The target was the iron-sulfur cluster assembly protein CyaY, a bacterial relative of frataxin. Its site spread across the face of a beta sheet and the adjoining loops, and continued toward an acidic edge beside a helix.

Target sequence: MEIKVFHQLADTLFDEIERDIDTFAEQFDTDIDFESHGNVITITFENNNKIIINTQEPLLQIWMATPQQGYHFENKEGNWICNRSGIPFKQLFSQSVINQIKD

Starting binder, a 75-residue minibinder: QTVEEEIDMFNYYFILAVYQGDEEALEEAIKYFIKLAKELSEDELRDLARHAYMIYEQAIASRGKRRRRRRRKRR

A model of the two together, with the target as the first chain:
């Protein structure tokens, strides 16, 4: 995968994440803040726990870090897939967000 | 706590430390680094350090870029 394609796919994913954060905040009637800083999004929940999503350009990966564990995603045919579990980003992200809200 | 989980926690706190200047997170990252230094082989520790440097470099490269911030208060 060319680095320009990686950046385009990552930018698309980051835009989706930002929209999804607003949707989760409304769905669960909770405050969820985020800060985007170039290649990193930091999501802060009411309990002050964080989820961090960042690019890892040399690896062509997207990383998601939670207080419980980290995930590494590779893009396979336009889909961000966890390289250990095979689970898509959207599923793991939704699960992680819900876990932080309910924690 | 497995070595893999300790690496994940190091990365979590280190990212907070370098992107947000979080001093508490830096102390946690140091704690996990010291644990890992006792558990990892020389090659594994070198890889951890290289990866931490990549995180730091990305954080430095992002400085001066326009930040996007959204806070949403309940109605």
């Amino acid at each position: 995968m060319e680095i320009k394609v990686f950046h385009q796919l990552a930018d698309t994913l980051f835009d989706e994440i930002e929209r999804d954060i607003d949707t989760f905040a409304e769905q669960f009637d909770t405050d969820i803040d985020f800060e985007s800083h170039g290649n990193v999004i930091t999501i802060t929940f009411e309990n002050n726990n964080k989820i961090i999503i960042n690019t890892q350009e040399p690896l062509l990966q997207i990383w998601m870090a939670t207080p419980q564990q980290g995930y590494h995603f590779e893009n396979k045919e336009g889909n961000w897939i966890c390289n250990r579990s095979g689970i898509p980003f959207k599923q793991l992200f939704s699960q992680s967000v819900i876990n932080q809200i309910k924690d | 706590q497995t070595v893999e989980e300790e690496i994940d926690m190091f990365n979590y706190y280190f990212i907070l430390a370098v992107y947000q200047g979080d001093e508490e997170a830096l102390e946690e990252a140091i704690k996990y680094f010291i644990k890992l230094a006792k558990e990892l082989s020389e090659d594994e520790l070198r890889d951890l350090a290289r990866h931490a440097y990549m995180i730091y470099e990305q954080a430095i490269a992002s400085r001066g870029k326009r930040r996007r911030r959204r806070r949403r208060k309940r109605r």

Binder helix 1 lay across the sheet, helix 3 made further contacts, and an arginine-rich tail reached the acidic edge. All structures and changes in binding were computed, not measured. Each design was compared with the baseline, the best design up to that point, and every change refers to a binder residue.

Once Arg70Ser was introduced, the binder became a tighter one in the prediction. Arginine and serine alike only grazed target Asp33 and Phe34, but nearby binder Lys73 gained a backbone hydrogen bond to target Asp31. The tail may simply have settled differently. This design became the baseline.

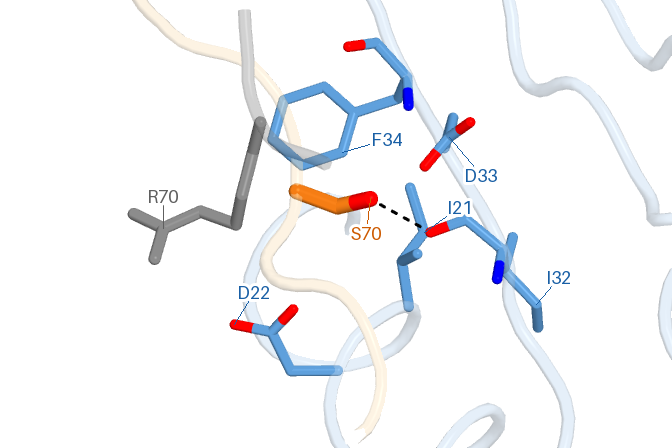
Arg70Ser near target Asp33 and Phe34, with the old side chain in gray, the new one in orange and target residues in blue. These views use one predicted model apiece and draw its polar contacts as dashes; a bond that most other predictions lack is treated as absent in the text.

When introduced into this binder, Tyr12Ser + Tyr19His impaired predicted binding. In helix 1, Tyr12 had hydrogen-bonded to the backbone of target Lys50 and rested against target Lys50, Ile52, Ala65, Thr66 and Pro67. Serine touched Ala65 and bonded to the Thr66 backbone, leaving the rest uncovered. His19 kept target Val40 but traded His37 for Ile52. Lost aromatic surface probably mattered, though the two changes could not be separated.

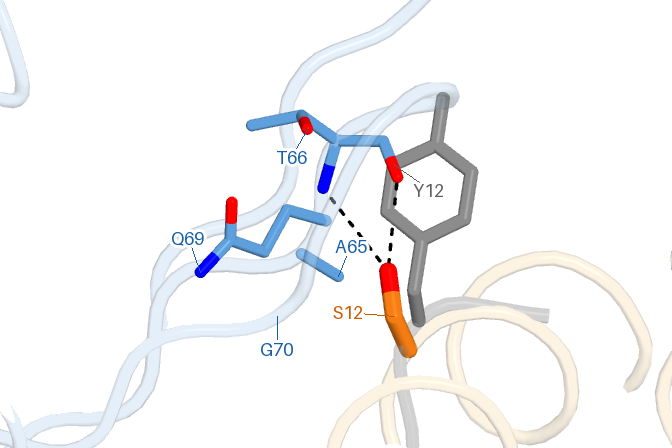
Tyr12Ser near target Ala65 and Thr66, with the old binder laid onto the new pose.

Against the baseline, Met9Ser + Arg68Gln was computed to be weaker. Serine gave up the helix 1 methionine's contact with target Pro67. In the tail, Arg68 had only brushed the target, whereas glutamine hydrogen-bonded to target Ser36. However, binder Arg67 lost its own backbone bond to Ser36, and binder Lys73 its bond to target Asp31, so the new bonds looked more like an exchange than a gain.

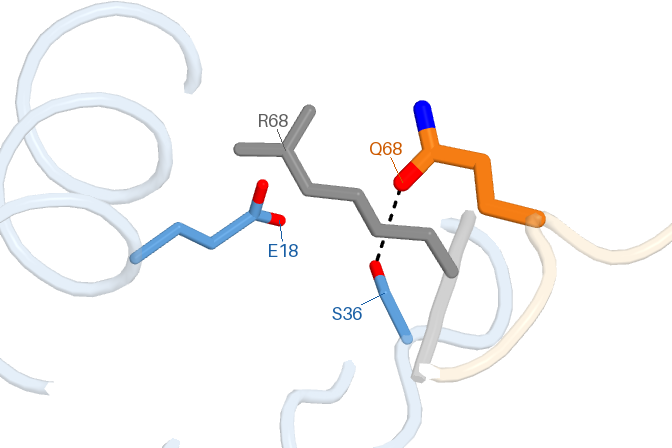
Arg68Gln near target Glu18 and Ser36, with the old binder laid onto the new pose.

Grafting Ile15Trp + Arg72Phe onto the baseline loosened its modelled grip. In helix 1, tryptophan kept isoleucine's contacts with target Ile52 and Asn54 and also reached Val40. In the tail, phenylalanine forfeited arginine's salt bridge to target Asp33 and found no lasting partner. Removing a positive charge beside an acidic surface was a plausible cost, but the bulky tryptophan may also have contributed.

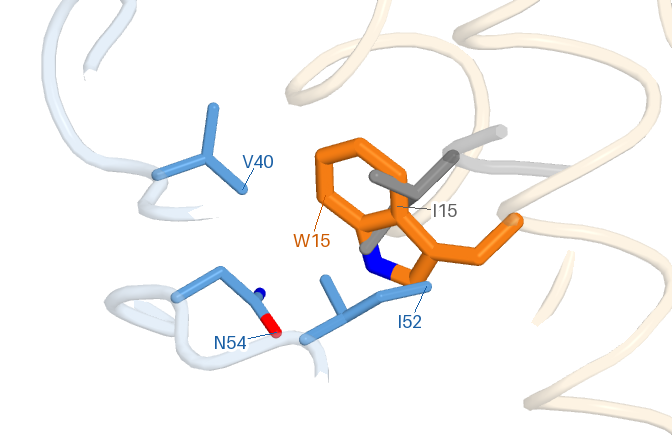
Ile15Trp near target Val40, Ile52 and Asn54.

Variant Asn11Ser + Leu16Ile behaved as a compromised binder in the model. Both positions lay in helix 1. Asn11 had leaned on target Trp63, a contact the shorter serine did not maintain, while isoleucine met target Lys50 and Ile52 just as leucine had. The Trp63 contact was the visible loss, although isoleucine's beta branch also suits a helix less well.

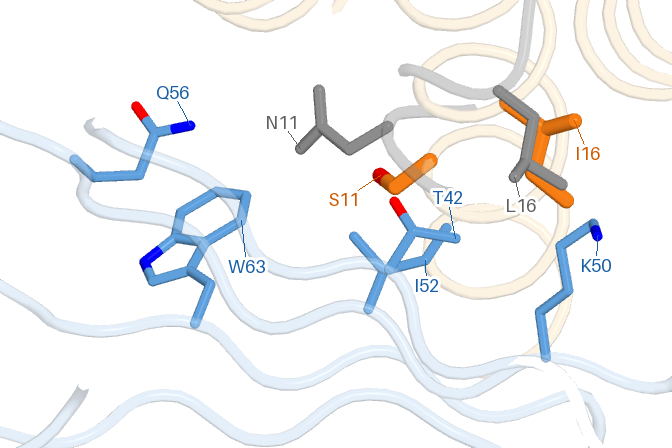
Asn11Ser + Leu16Ile near target Lys50, Ile52 and Trp63.

With Glu4Arg in place, the binder was predicted to be weaker. Glu4, early in helix 1, had formed a salt bridge with target Arg84. Arginine still touched that residue but set one positive charge against another, so attraction presumably turned to repulsion.

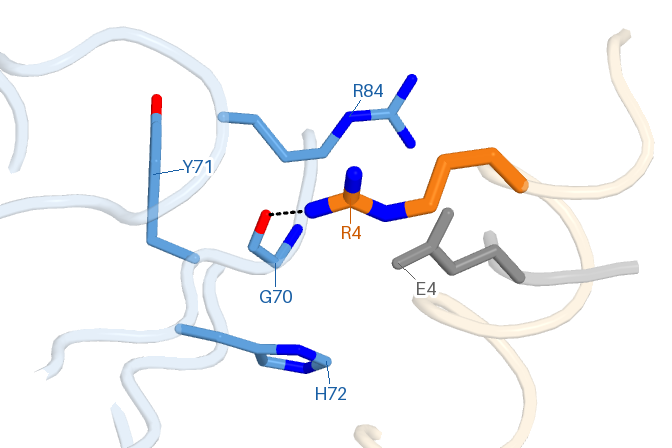
Glu4Arg near target His72 and Arg84.

Introducing Tyr12Val severely impaired predicted binding. Of tyrosine's broad target patch, valine retained only Ala65, and it had no hydroxyl to offer the Lys50 backbone. Binder Asp8 and Met9 also lost their packing against target Gly70 and Pro67. This single change suggested that position 12 needed reach and a broad ring, perhaps with the hydroxyl too, and that hydrophobicity alone was not enough.

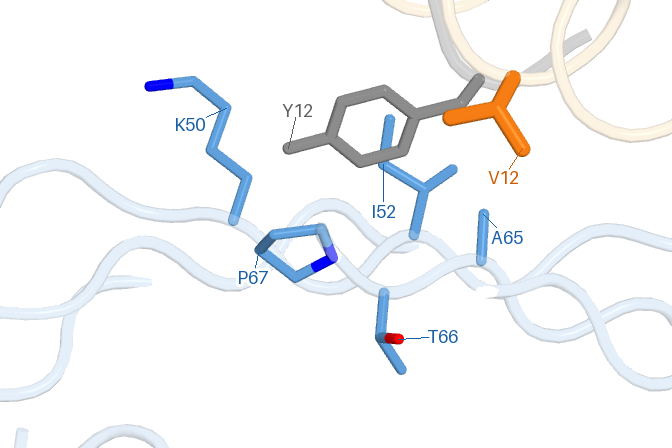
Tyr12Val near target Lys50, Ile52, Ala65, Thr66 and Pro67.

Compared with the baseline, Arg71Gln was about equivalent in the prediction. The neutral glutamine dropped a salt bridge to target Asp22, but binder Arg74 formed one with target Asp29. A flexible tail rich in positive charges could apparently replace one pairing with another. The change was not kept.

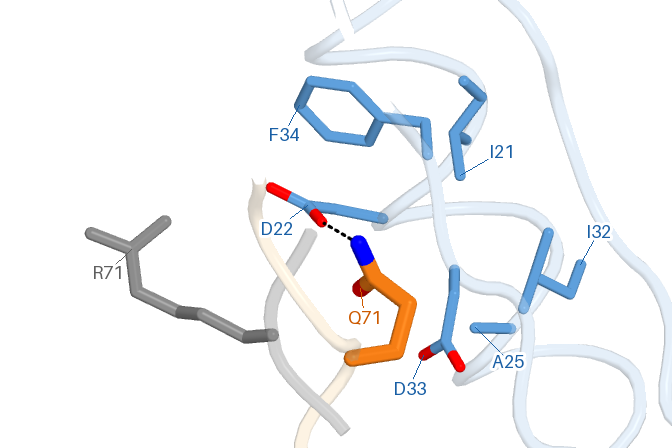
Arg71Gln near target Asp22, Asp33 and Phe34.

Adding Glu4Arg + Leu16Met to the baseline loosened its computed grip. Arg4 again faced the like charge of target Arg84, while methionine preserved leucine's packing on target Lys50 and Ile52. Since Glu4Arg had been unfavorable alone, it could account for the result, and methionine offered no evident rescue.

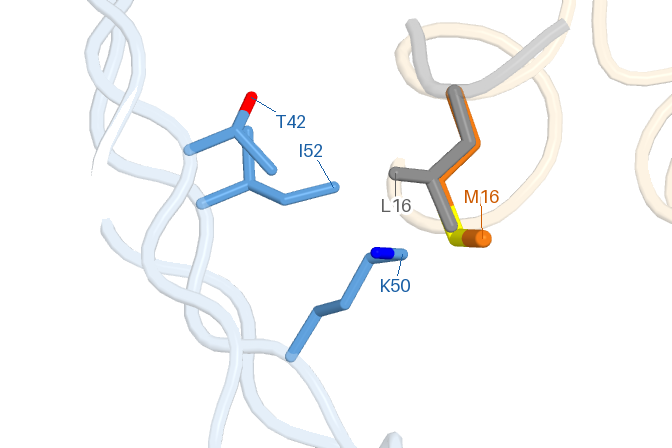
Leu16Met near target Thr42, Lys50 and Ile52.

Variant Arg66Lys was modelled as roughly the equal of the baseline. At the start of the tail, lysine reproduced both arginine's packing on target Glu35 and His37 and its salt bridge to Glu35. Either long, positive side chain seemed to serve, and the baseline stayed as it was.

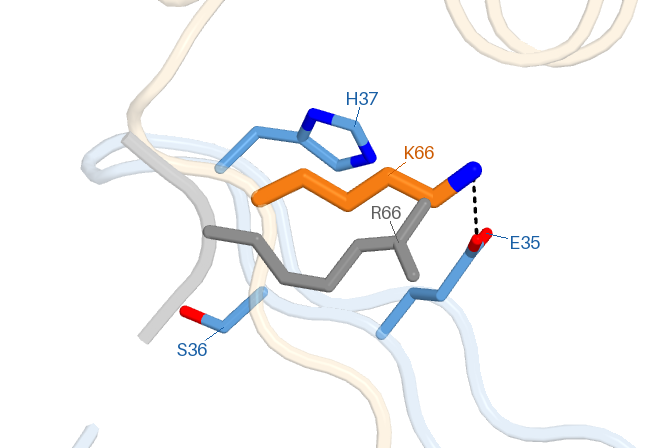
Arg66Lys near target Glu35, Ser36 and His37.

Once Glu39Arg + Gln58Glu was introduced, predicted binding tightened. In helix 3, Gln58 had merely skimmed target Asn39 and Glu57, whereas glutamate, a good hydrogen-bond acceptor, bonded to Asn39. Position 39, in binder helix 2, made no lasting target contact with either side chain. The new bond was the visible gain, but the charge reversal could have helped indirectly. Both changes entered the baseline.

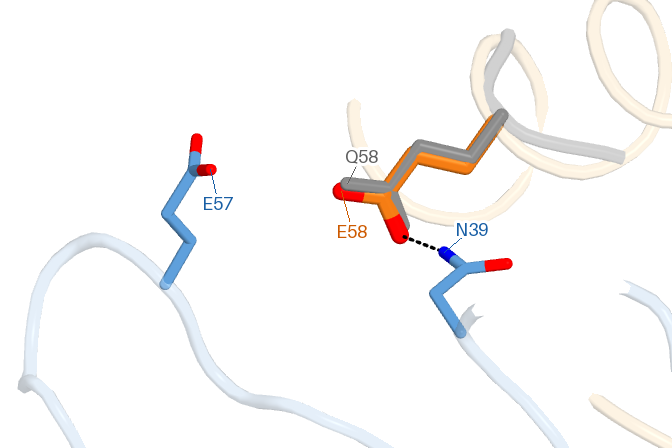
Gln58Glu near target Asn39 and Glu57.

Placed in this binder, Ala59Ser greatly impaired computed binding. Neither side chain at this helix 3 position held a target contact. Elsewhere, binder Ile7 and Ile15 lost their packing on target Trp63 and Asn54, while binder Glu4 and Asp8 gained contacts. Serine favors helices less than alanine and may have disturbed the fold, but the contacts did not establish a cause.

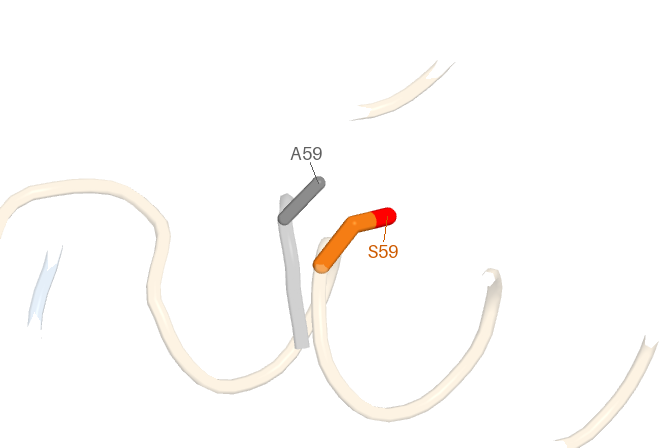
Ala59Ser, with no target residue close enough to be drawn.

Set against the baseline, Thr2Ser was predicted to be far weaker. This position, just ahead of helix 1, had no steady target contact before or after. Binder Ile7 again left target Trp63, but the contacts did not explain so large an effect from removing one methyl group.

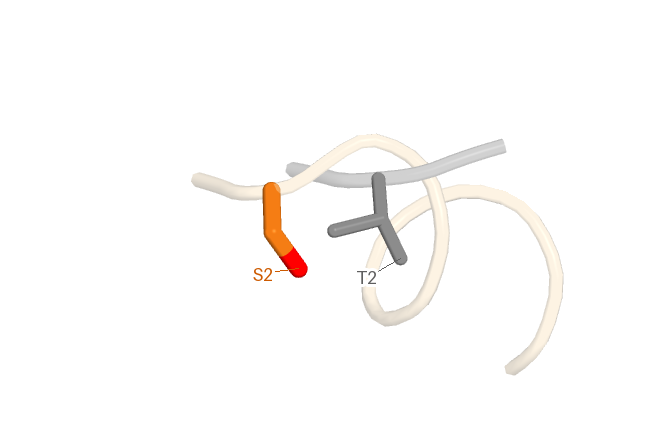
Thr2Ser, with no target residue near enough to be shown.

Grafting Leu16Tyr + Glu58Pro onto the baseline sharply loosened its predicted grip. Leu16 had packed against target Lys50 and Ile52, and Glu58 had bonded to target Asn39. The new complex could not be modelled reliably, so its contacts were unknown. Tyrosine might have crowded the sheet, and proline, lacking a backbone NH, might have broken helix 3.

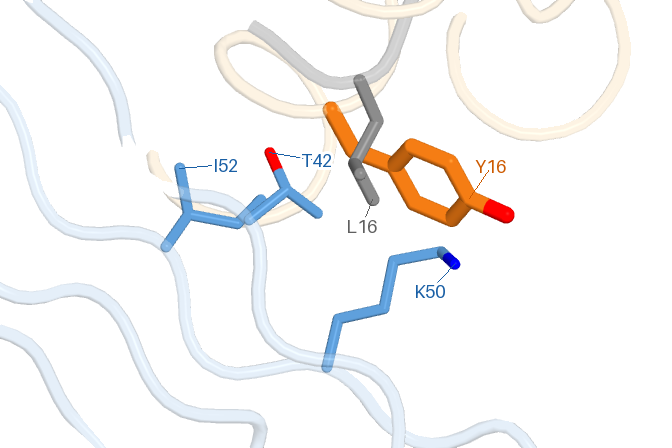
Leu16Tyr near target Thr42, Lys50 and Ile52.

Variant Tyr12Lys + Ser70His behaved as a badly compromised binder in the prediction, again with no trustworthy placement on the target. Ser70 had only grazed target Asp33, whereas Tyr12 had covered the patch from target Lys50 to Pro67. Given the valine result, losing the ring was the likelier cause, possibly worsened by a positive charge near Lys50.

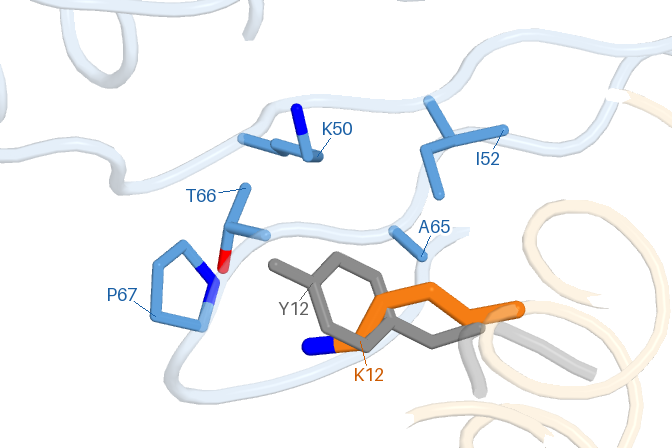
Tyr12Lys near target Lys50, Ile52, Ala65, Thr66 and Pro67.

After Arg69Tyr was introduced, the binder became much weaker in the model. In the tail, arginine had lightly touched target Asp33 and Phe34, while tyrosine packed on Glu35. Far away, binder Ile7, Asp8 and Ile15 lost contacts with target Trp63, His72 and Asn54, respectively, although some other contacts formed. Lost charge and a shifted helix 1 may have outweighed the local gain.

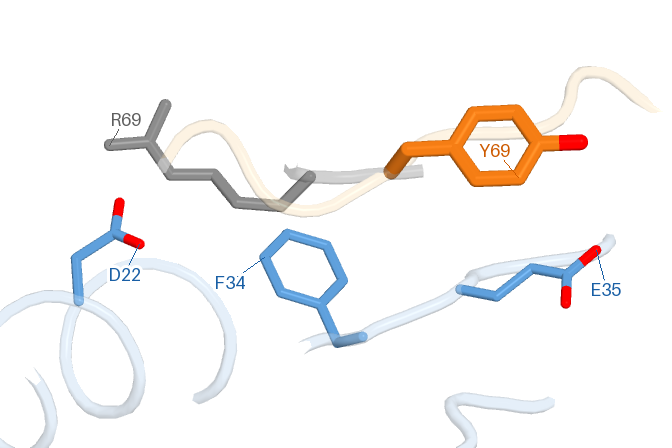
Arg69Tyr near target Asp22, Phe34 and Glu35.

When introduced together, Val3Ala + His51Leu improved predicted binding. Position 3 had no steady target contact either way. In helix 3, leucine surrendered histidine's hydrogen bond to target Gln56 and only brushed Gln56 and Trp63. The contacts did not explain the gain, though both new residues favor helices and may have steadied the binder. The pair was carried forward.

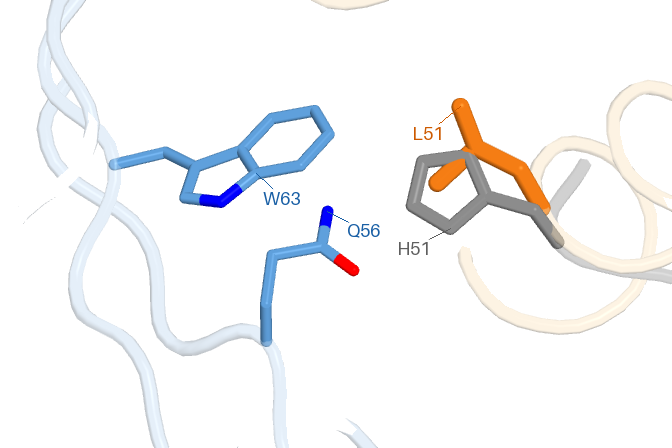
His51Leu near target Gln56 and Trp63.

Relative to that baseline, Met54Arg was computed to be stronger. In helix 3, arginine kept methionine's packing on target Pro58 and added a hydrogen bond to target Gln56, the former partner of binder His51. Its long aliphatic stem and polar tip appeared to suit this mixed surface. The change was kept.

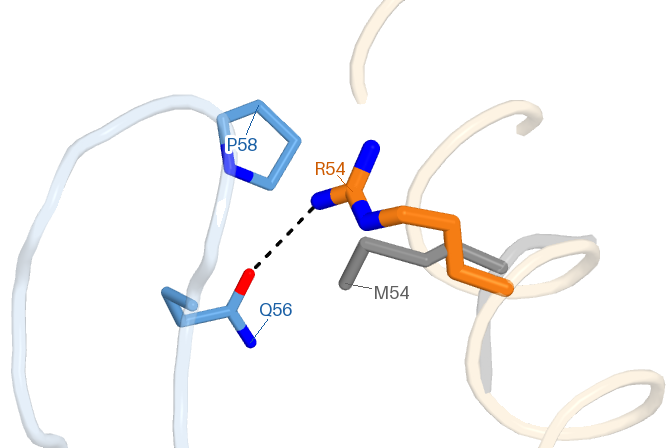
Met54Arg near target Gln56 and Pro58.

Grafting Ser70Arg onto the baseline left its modelled grip about unchanged. Serine had by now come to rest on target Phe34, and arginine exchanged that contact for packing and a salt bridge with target Asp33. Serine's earlier advantage therefore seemed to depend on the surrounding design. Serine was retained.

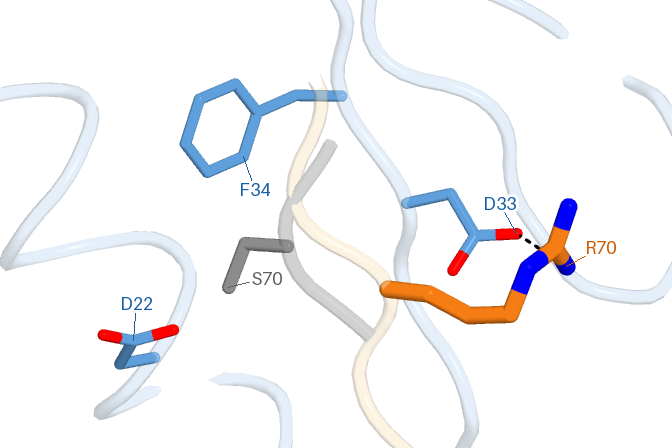
Ser70Arg near target Asp22, Asp33 and Phe34.

The best design overall carried Val3Ala + Glu39Arg + His51Leu + Met54Arg + Gln58Glu + Arg70Ser. It was predicted to bind far better than the start, with a confidently modelled interface.

Final sequence: QTAEEEIDMFNYYFILAVYQGDEEALEEAIKYFIKLAKRLSEDELRDLARLAYRIYEEAIASRGKRRRRSRRKRR

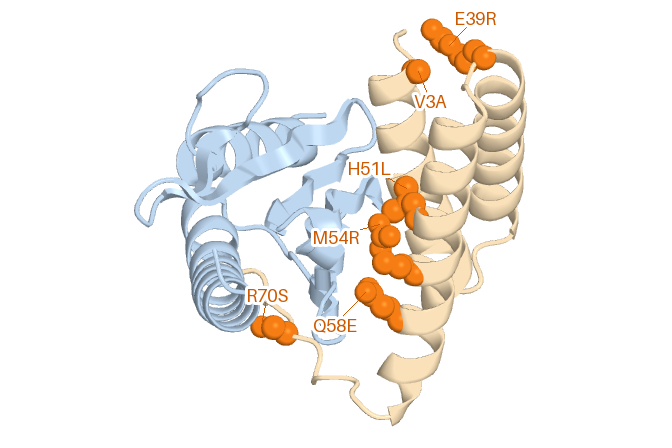
The final complex, with the target in pale blue, the binder in pale orange and side chains that differ from the start as orange spheres.

Taken together, the predictions favored a binder anchored by helix 1, above all by Tyr12, with its ring on the patch around target Ile52 and Pro67 and its hydroxyl bonded to the Lys50 backbone. Around it, the best design kept hydrophobic Ile7 on target Trp63, Met9 on Pro67, Ile15 and Leu16 on Ile52, and Tyr19 on His37 and Val40, with polar Asn11 bonded to target Asn54. Positions 9, 11, 15, 16 and 19 were only changed in pairs, so their individual preferences remained uncertain. Target Arg84 called for an acidic partner, supplied by binder Glu4 at first and Asp8 in the final model.

In helix 3, the predictions favored arginine at position 54, able both to pack on target Pro58 and to bond to Gln56, and less certainly leucine at 51 and glutamate at 58. The tail suited the acidic edge as a largely positive segment, with Arg67 pairing with target Glu18 and Ser36, although positions 70 and 71 did not need a charge. The predictions argued against replacing Tyr12, putting a positive charge at position 4 or swapping tail arginines for aromatic residues, and possibly against proline in helix 3. They also warned against treating Thr2 and Ala59 as free to change merely because they made no steady contact with the target.